A small helical binder at this site had to cover scattered hydrophobic side chains while also accommodating the polar side chains and exposed backbone that lay among them. The target was a bacterial VapC family toxin from a type II toxin-antitoxin system, and the binder was a 75-residue miniprotein. No binding measurements enter this account; every structure and every effect was predicted.

Target sequence: MTTLDGYLLDNNVISVLARPSDTRHASIGARLTALGDAPVMLPVIAIAEIEFGMAKATNPDPVQQSQFRAFFNRYPLHLGIDDNTIEPYSQIRAEIWRRHATPKPRGHKEKLPEQLKDRTTGKELGIDERDLLIASVAAQYNLVLATMDQNEGMKRIESAAASLVAKGSPILLRVSYWN

Starting binder sequence: SKKEELLKLMKKKAKEYVKENGTKDINPKQVFFEILAESLKELGGGILLTQKEFEEYWEIFAEKLEKIIEKKKKQ

Computed backbone of the complex, before any changes:
Amino acid sequence: MTTLDGYLLDNNVISVLARPSDTRHASIGARLTALGDAPVMLPVIAIAEIEFGMAKATNPDPVQQSQFRAFFNRYPLHLGIDDNTIEPYSQIRAEIWRRHATPKPRGHKEKLPEQLKDRTTGKELGIDERDLLIASVAAQYNLVLATMDQNEGMKRIESAAASLVAKGSPILLRVSYWN
Amino acid sequence: SKKEELLKLMKKKAKEYVKENGTKDINPKQVFFEILAESLKELGGGILLTQKEFEEYWEIFAEKLEKIIEKKKKQ
Repeated sequence: MTTLDGYLLDNNVISVLARPSDTRHASIGARLTALGDAPVMLPVIAIAEIEFGMAKATNPDPVQQSQFRAFFNRYPLHLGIDDNTIEPYSQIRAEIWRRHATPKPRGHKEKLPEQLKDRTTGKELGIDERDLLIASVAAQYNLVLATMDQNEGMKRIESAAASLVAKGSPILLRVSYWN
Repeated sequence: SKKEELLKLMKKKAKEYVKENGTKDINPKQVFFEILAESLKELGGGILLTQKEFEEYWEIFAEKLEKIIEKKKKQ
């Protein structure tokens, strides 16, 4: 029996891997090499963010642009949002809301999950909608999400998905933190 | 069910993949995710596999792909 693991790379991992001059390039590259023959995929949202960064540059760097696009071509399976993203996205987002929302007086509008605060610390949750979408694509395909993101937002997304599994949900999000 | 339709479609696409690409240098795990992504998009929404179902579909797909490759090599 052959164990199946595939990987989805977050934009911060892609950015380091595509840039040989990044001081983290060698260490993150070793993490990628350690995956062996495991399939590696890129989220369309992460590619779009990287292309946005290049499109807005005051002084475009053609060598850097070529390096990013070569990387996108080396890993040509790019996964976007589709109708199968709806359930992992909506369920994880709702679970974040349930865990952190407080009951509101009648007539007040409910806060969105990204506006909520941790009830224990009072700090904002730090939920980035792009991270939630990327995580939802990973869950949709049962992929391990590789990220350098050490903020509490991704950990809260991961925790919310784990809570859903504990309640019997088929939604499974696995995150590998690369440092 | 839509899940049974997914597996049937993936098997069909595995045959097409080998016909179009030949048998050399196939990475079965990569082909599985390529065909899974194509098949999910073609069938539309409402399909979410459990981890157990992913493992079962991978095992079935890998066995089917191997047989398709072997049959093609004999032609």

In the starting model, the binder's second helix lay across the target's Leu4, Pro39, Met41, Leu77, Tyr141 and Leu143. The following binder loop offered backbone hydrogen bonds to target Asn84, and the third helix reached back to the target's N-terminus. Each trial made substitutions in the parent sequence, meaning the best binder so far, and was judged against it.

The first trial, F54I, appeared in the prediction to impair binding. Phe54, in the binder's third helix, had packed against target Asn142, whereas isoleucine only grazed Leu4, Tyr141 and Asn142. Nearby binder residues formed new hydrogen bonds to target Asn142 and Arg174, but packing on Pro170 and Leu172 was lost. The shorter, branched side chain probably could not replace the broad face of the ring.

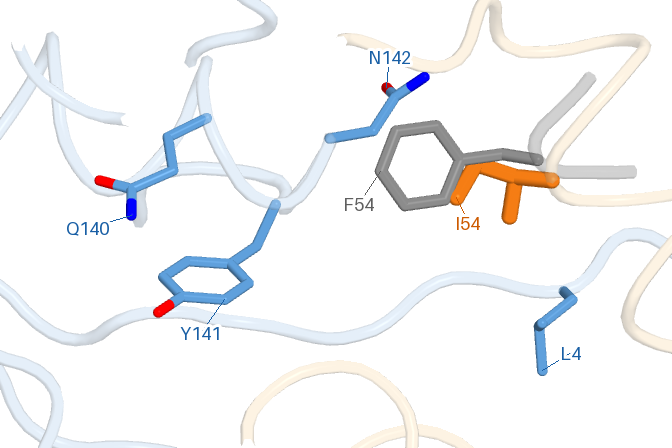
F54I is shown with the old side chain in gray, the new one in orange, and target Leu4, Gln140, Tyr141 and Asn142 in blue. Throughout, dashed lines are the polar contacts of just the one model drawn; some don't hold up in repeat predictions, and the text doesn't count them.

For A37L, in the second helix, the predicted call was reduced binding. Alanine had touched target Tyr141, and leucine reached Leu77 and Leu79 as well. Although this looked like a good hydrophobic match, the backbone of binder Leu40 lost its hydrogen bond to target Asn84. Accommodating the leucine may have shifted the helix unfavorably. The substitution was not kept.

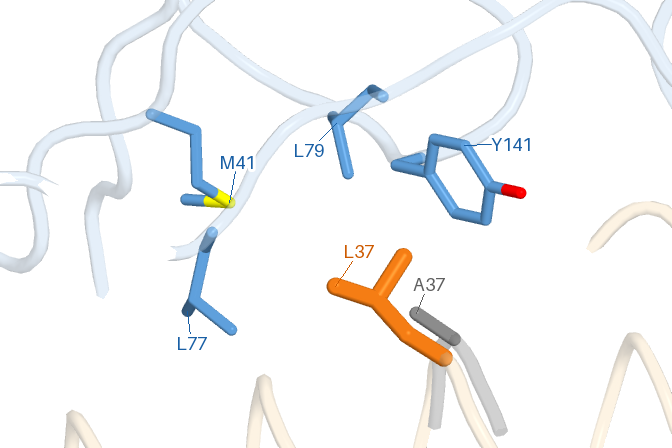
A37L is shown near target Met41, Leu77, Leu79 and Tyr141.

The computed binding call for E59D was no appreciable change. Glutamate and aspartate at this third-helix position both rested against target Met1. Shortening the side chain preserved the charge and the contact, and the parent sequence stood.

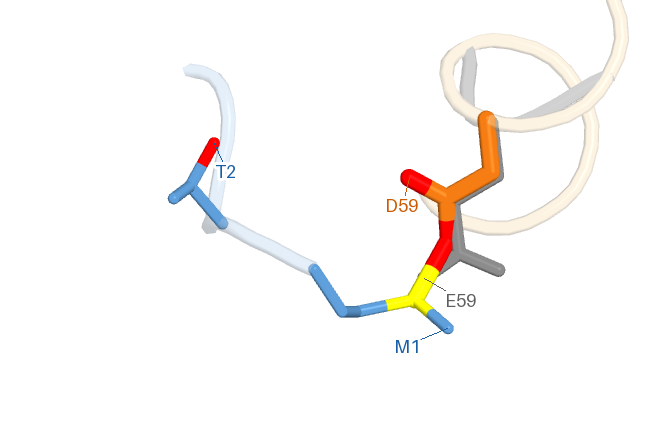
E59D is shown beside target Met1 and Thr2.

With F33M and I47V together, predicted binding decreased. Phe33, in the binder's second helix, had spanned target Leu4, Gly6, Pro39, Met41 and Leu143; methionine kept only the last three. In the binder loop, Val47 lacked the backbone hydrogen bond that Ile47 had made to target Asn84, and Gly44 lost its bond too. Either reduced packing or a disturbed loop could have been responsible.

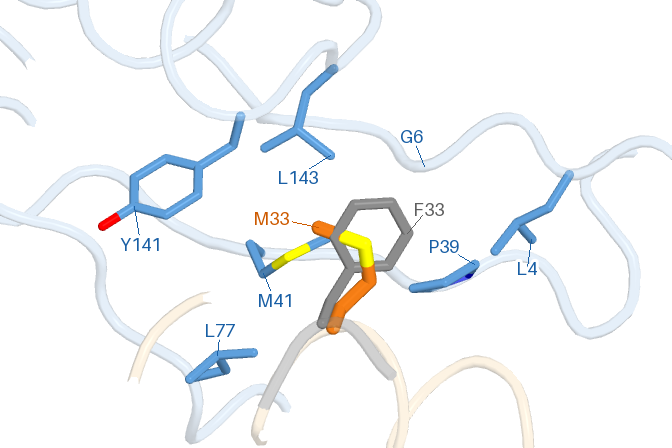
F33M is shown among target Leu4, Gly6, Pro39, Met41 and Leu143.

The E34A variant was modelled as about as effective a binder as the parent sequence. Glutamate, on the second helix, had packed against target Leu77, which alanine scarcely reached. Neither that contact nor the negative charge seemed to contribute much, and Glu34 was retained.

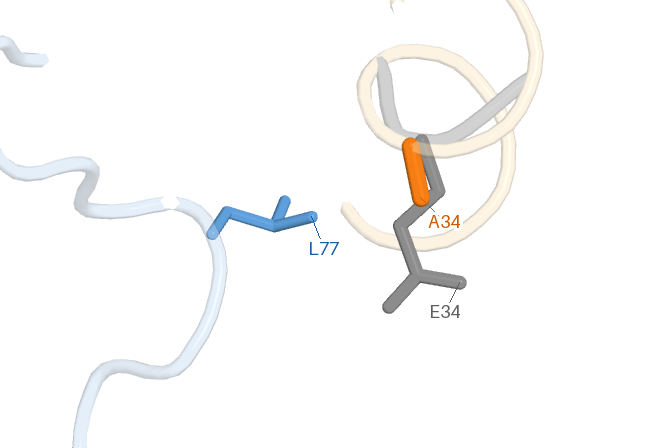
E34A is shown next to target Leu77.

Carrying L48F and Q51P, the binder was improved in predicted binding. In the loop, phenylalanine kept leucine's contacts with target Pro170 and Ile171 and exchanged Glu87 for Pro88. Pro51, like the glutamine before it, packed on target Leu172. Binder Phe54 gained contact with target Gln140, and binder Glu55 bonded to the backbone of target Leu4, although the bond from binder Leu40 to Asn84 was lost. Aromatic rings pack well against prolines, and a proline can steady the start of a helix, but this trial could not separate the two effects. Both substitutions entered the parent sequence.

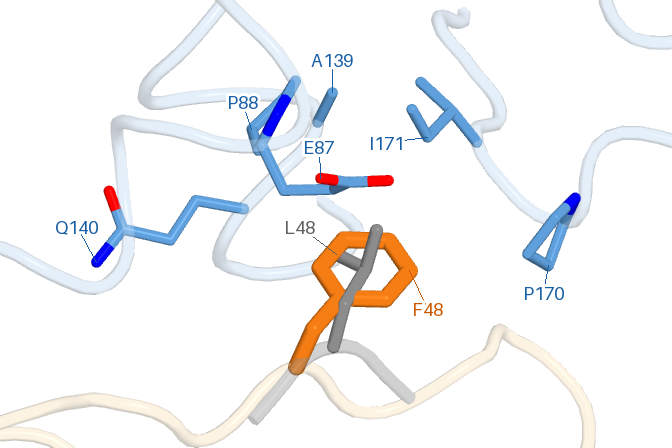
L48F is shown with target Glu87, Pro88, Pro170 and Ile171.

A37H appeared to improve modelled binding. In the current parent sequence, Ala37 made only glancing contact with target Leu79 and Tyr141, while histidine packed against Leu77 and Leu79. Leucine had reached these residues too, so filling the space was not a sufficient explanation. A flat, partly polar ring may have fitted better, though the two substitutions were tried in different backgrounds. His37 was carried forward.

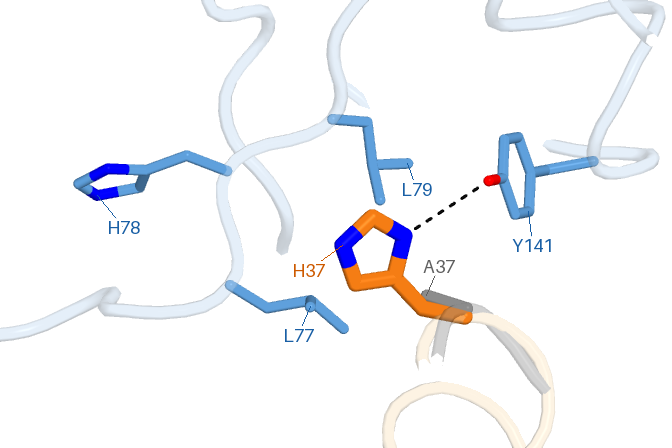
A37H is shown beside target Leu77, His78, Leu79 and Tyr141.

For I47V with F54P, the prediction was sharply reduced binding. Binder Phe54 had by now packed on target Gln140, Tyr141 and Asn142, and proline merely brushed Leu4 and Asn142. Val47 kept its backbone bond to target Asn84, but binder Gly44 lost its own. Removing the ring and putting a proline further into the helix was a plausible cause, consistent with F54I, although the valine may have shared the blame.

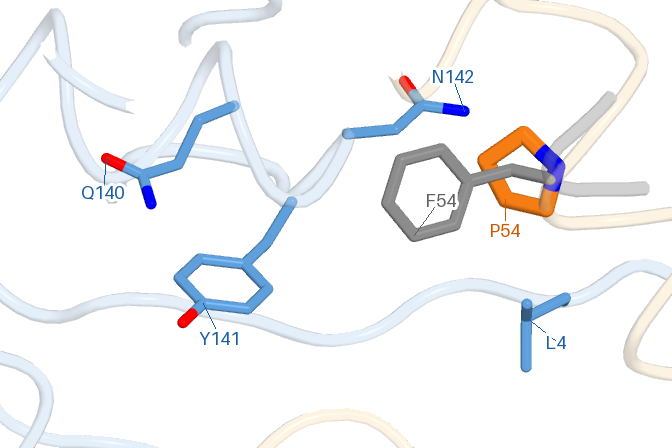
F54P is shown near target Leu4, Gln140, Tyr141 and Asn142.

The call for E34L was essentially no change in predicted binding. Glutamate now lay only at the fringe of target Leu77, and leucine did likewise. A hydrophobic side chain evidently gained little where it could not pack closely.

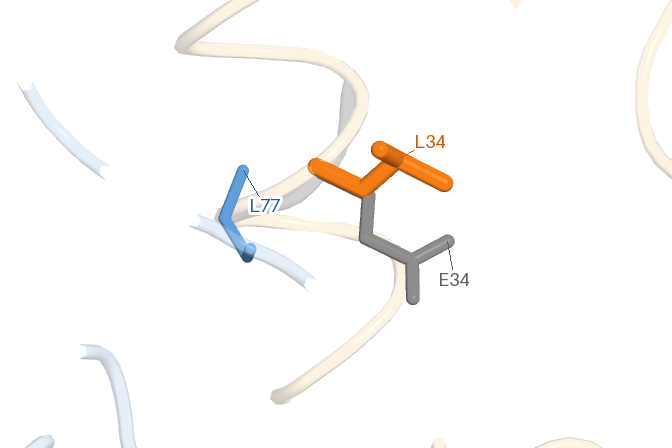
E34L is shown with target Leu77.

With E34Q, the computed change in binding was likewise negligible. Glutamine removed the charge while keeping the same faint contact with target Leu77. Small, hydrophobic and neutral polar replacements had all been tolerated here, and none displaced Glu34.

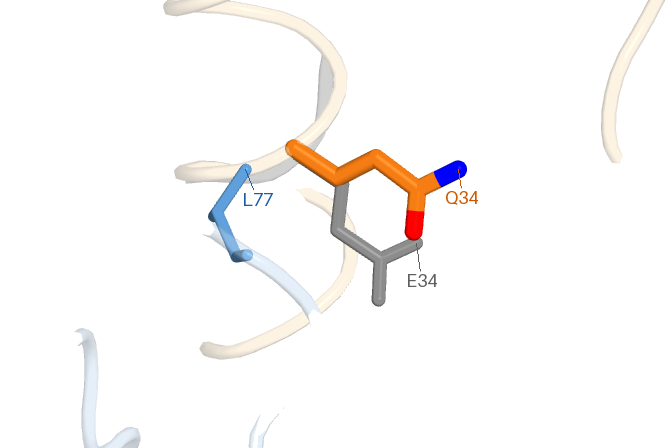
E34Q is shown alongside target Leu77.

The variant with F33N and E55N was predicted to be a far weaker binder than the parent sequence. Binder Phe33 had covered the hydrophobic patch around target Pro39, Met41 and Leu143, while binder Glu55 had packed on target Thr3 and Leu4 and bonded to the Leu4 backbone. The variant could not be placed reliably on the target, so its contacts were unknown. A small amide would be a poor cover for that patch, and Asn55 might have been too short to reach the backbone, but neither substitution was tested alone.

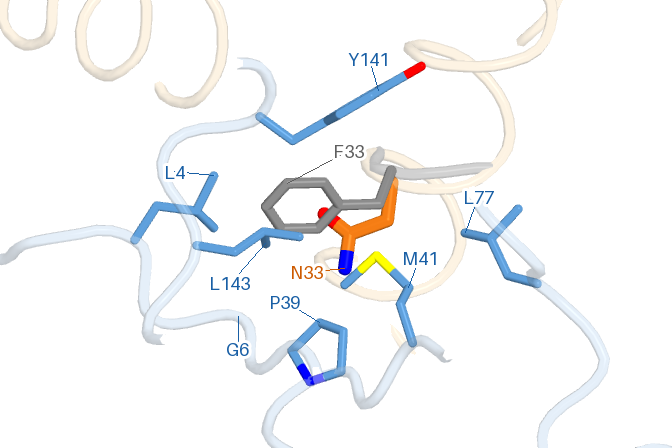
F33N is shown with the variant overlaid on the earlier design's pose, near target Leu4, Pro39, Met41 and Leu143.

Carrying E55Q, the binder gained in predicted binding. Glutamine gave up glutamate's packing on target Thr3 and Leu4 but hydrogen-bonded to the backbone of both Thr2 and Leu4. An amide can donate as well as accept hydrogen bonds, which probably suited this exposed stretch of chain at the reach glutamine provides. Binder Lys29 also formed a salt bridge with target Asp5, and binder Phe54 and Glu59 gained packing on target Leu4 and Met1, respectively. Gln55 joined the parent sequence.

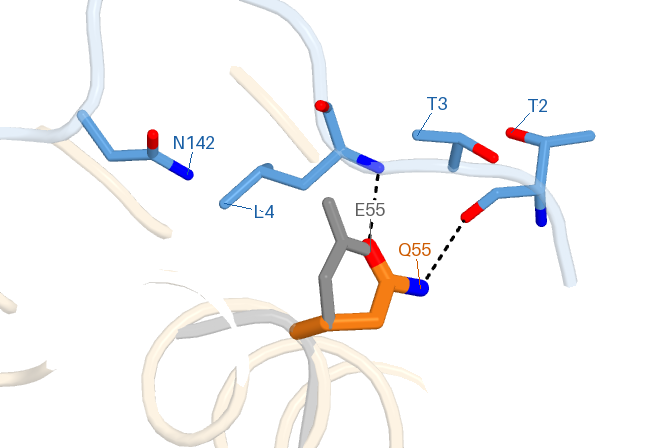
E55Q is shown with target Thr2, Thr3, Leu4 and Asn142.

L36M appeared to have little effect on computed binding. Leucine, in the second helix, had packed on target Tyr141, and methionine touched it only lightly, while binder Phe33 picked up contact with target Gly6. The position seemed to tolerate a more flexible hydrophobic side chain, but Leu36 stayed.

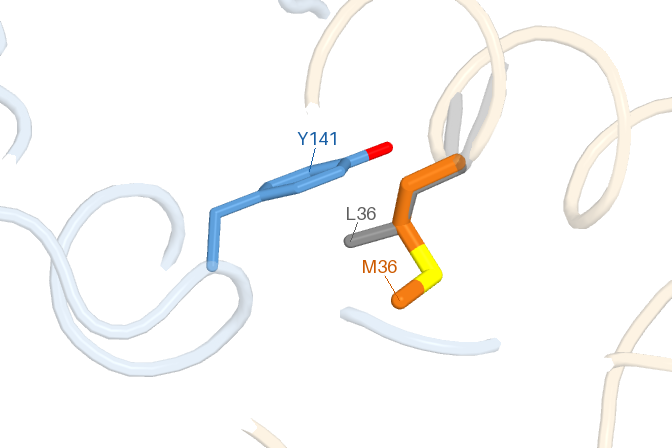
L36M is shown against target Tyr141.

For F48D, the predicted call was about the same binding. Aspartate gave up the ring's contacts with target Pro88, Pro170 and Ile171 and lay against Glu87, while binder Gln30 gained contact with target Pro39. The contacts did not explain why losing this packing and approaching a like charge cost so little. The result did suggest that the ring was dispensable, although it remained in the parent sequence.

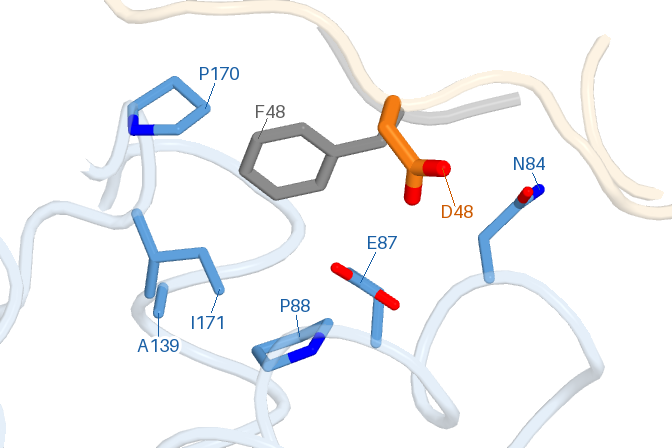
F48D is shown near target Glu87, Pro88, Pro170 and Ile171.

The modelled binding call for L40I was a large loss. Leucine, late in the binder's second helix, had packed on target Tyr141; its isomer barely reached Tyr141 or Asn84, and binder Gly44 lost its backbone bond to Asn84. Moving the branch next to the backbone probably spoiled the fit and displaced the adjoining loop. Equal size and similar hydrophobicity did not make these residues interchangeable.

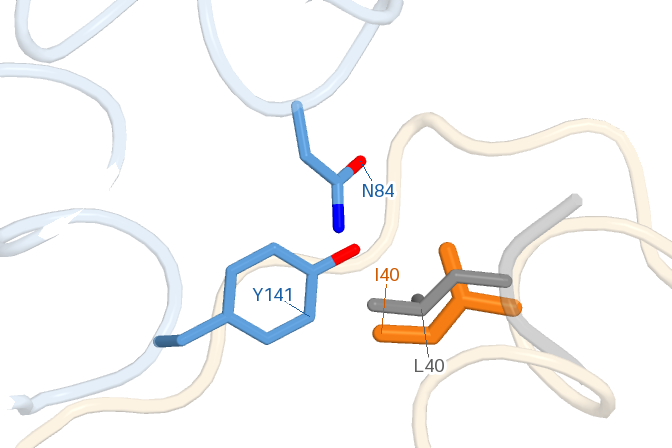
L40I is shown with target Asn84 and Tyr141.

With A62E, predicted binding stayed roughly level. Alanine, in the third helix, had packed on target Met1. Glutamate instead hydrogen-bonded to Thr2, and binder Trp58 gained a bond to that residue too. Bonds at an exposed edge compete with water, which may explain the lack of benefit. The substitution was not adopted.

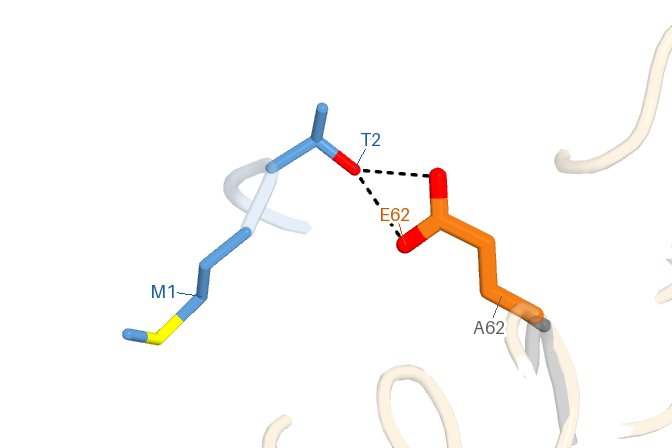
A62E is shown beside target Met1 and Thr2.

The F48M variant was computed to bind about as well as the parent sequence. Methionine kept contact with target Ile171 and traded Pro88 and Pro170 for Glu87. Aromatic, acidic and flexible hydrophobic residues had thus fared alike in this loop position, hinting that the earlier joint gain owed more to Pro51. Phe48 was retained.

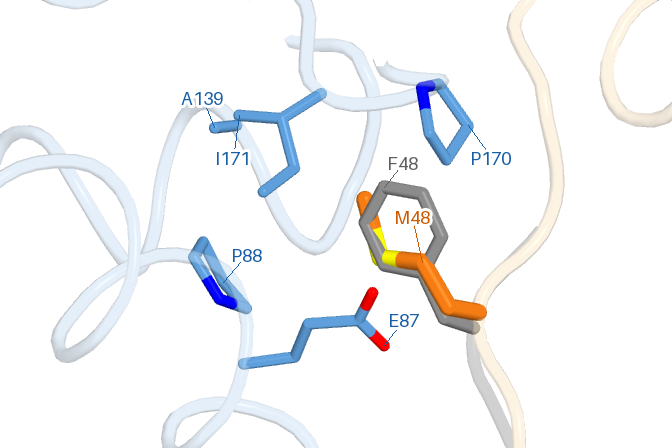
F48M is shown among target Glu87, Pro88, Pro170 and Ile171.

Carrying P51G, the binder was impaired in predicted binding. Proline had packed against target Leu172, whereas glycine lost that contact and only approached Asn142. Glycine also frees the backbone, so lost packing and greater flexibility at the start of the third helix may both have mattered. Pro51 was kept.

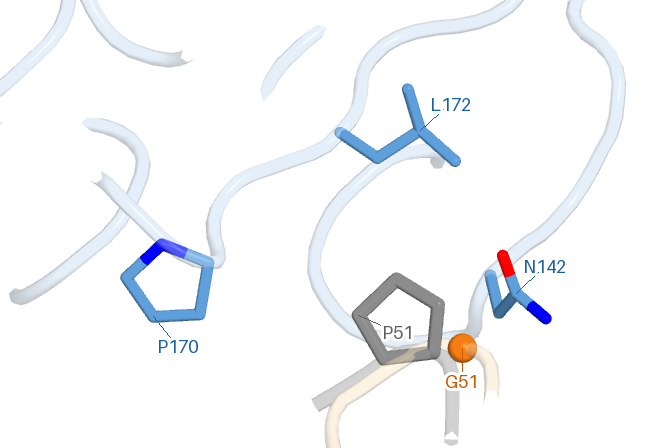
P51G is shown near target Asn142, Pro170 and Leu172.

The best design overall was the one obtained with E55Q, which carried A37H, L48F, Q51P and E55Q. It was predicted to bind far better than the starting design, and its interface was modelled with confidence.

Final binder sequence: SKKEELLKLMKKKAKEYVKENGTKDINPKQVFFEILHESLKELGGGIFLTPKEFQEYWEIFAEKLEKIIEKKKKQ

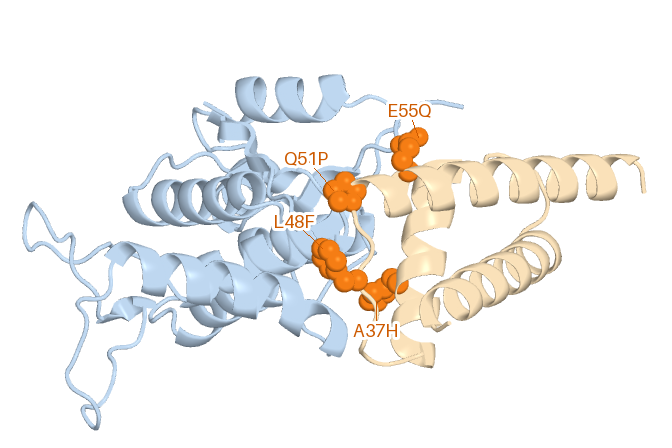
The whole final complex is shown with the target in pale blue, the binder in pale orange, and the side chains that differ from the start as orange spheres.

The predictions favored a binder with leucine at position 40 against target Tyr141 and phenylalanine at 54 against Leu4 and Gln140 through Asn142. They also supported phenylalanine at 33 over the target's Leu4, Pro39, Met41 and Leu143, though it was only ever replaced alongside another substitution. Around this core, they favored histidine at 37 against target Leu77 and Leu79, proline at 51 against Leu172, and glutamine at 55 to pair with the target's N-terminal backbone. The binder loop at Gly44, Gly46 and Ile47 supplied backbone hydrogen bonds to target Asn84, and every variant that lost the Gly44 bond was predicted to bind more weakly.

Binder positions 34, 36, 48, 59 and 62 tolerated the replacements tried. The predictions argued against isoleucine at 40 or 54, leucine at 37 and glycine at 51, and, less certainly because they came in pairs, against methionine or asparagine at 33, valine at 47, proline at 54 and asparagine at 55. On this surface, they favored side chains of the appropriate shape and reach over simply adding hydrophobic bulk or hydrogen bonds.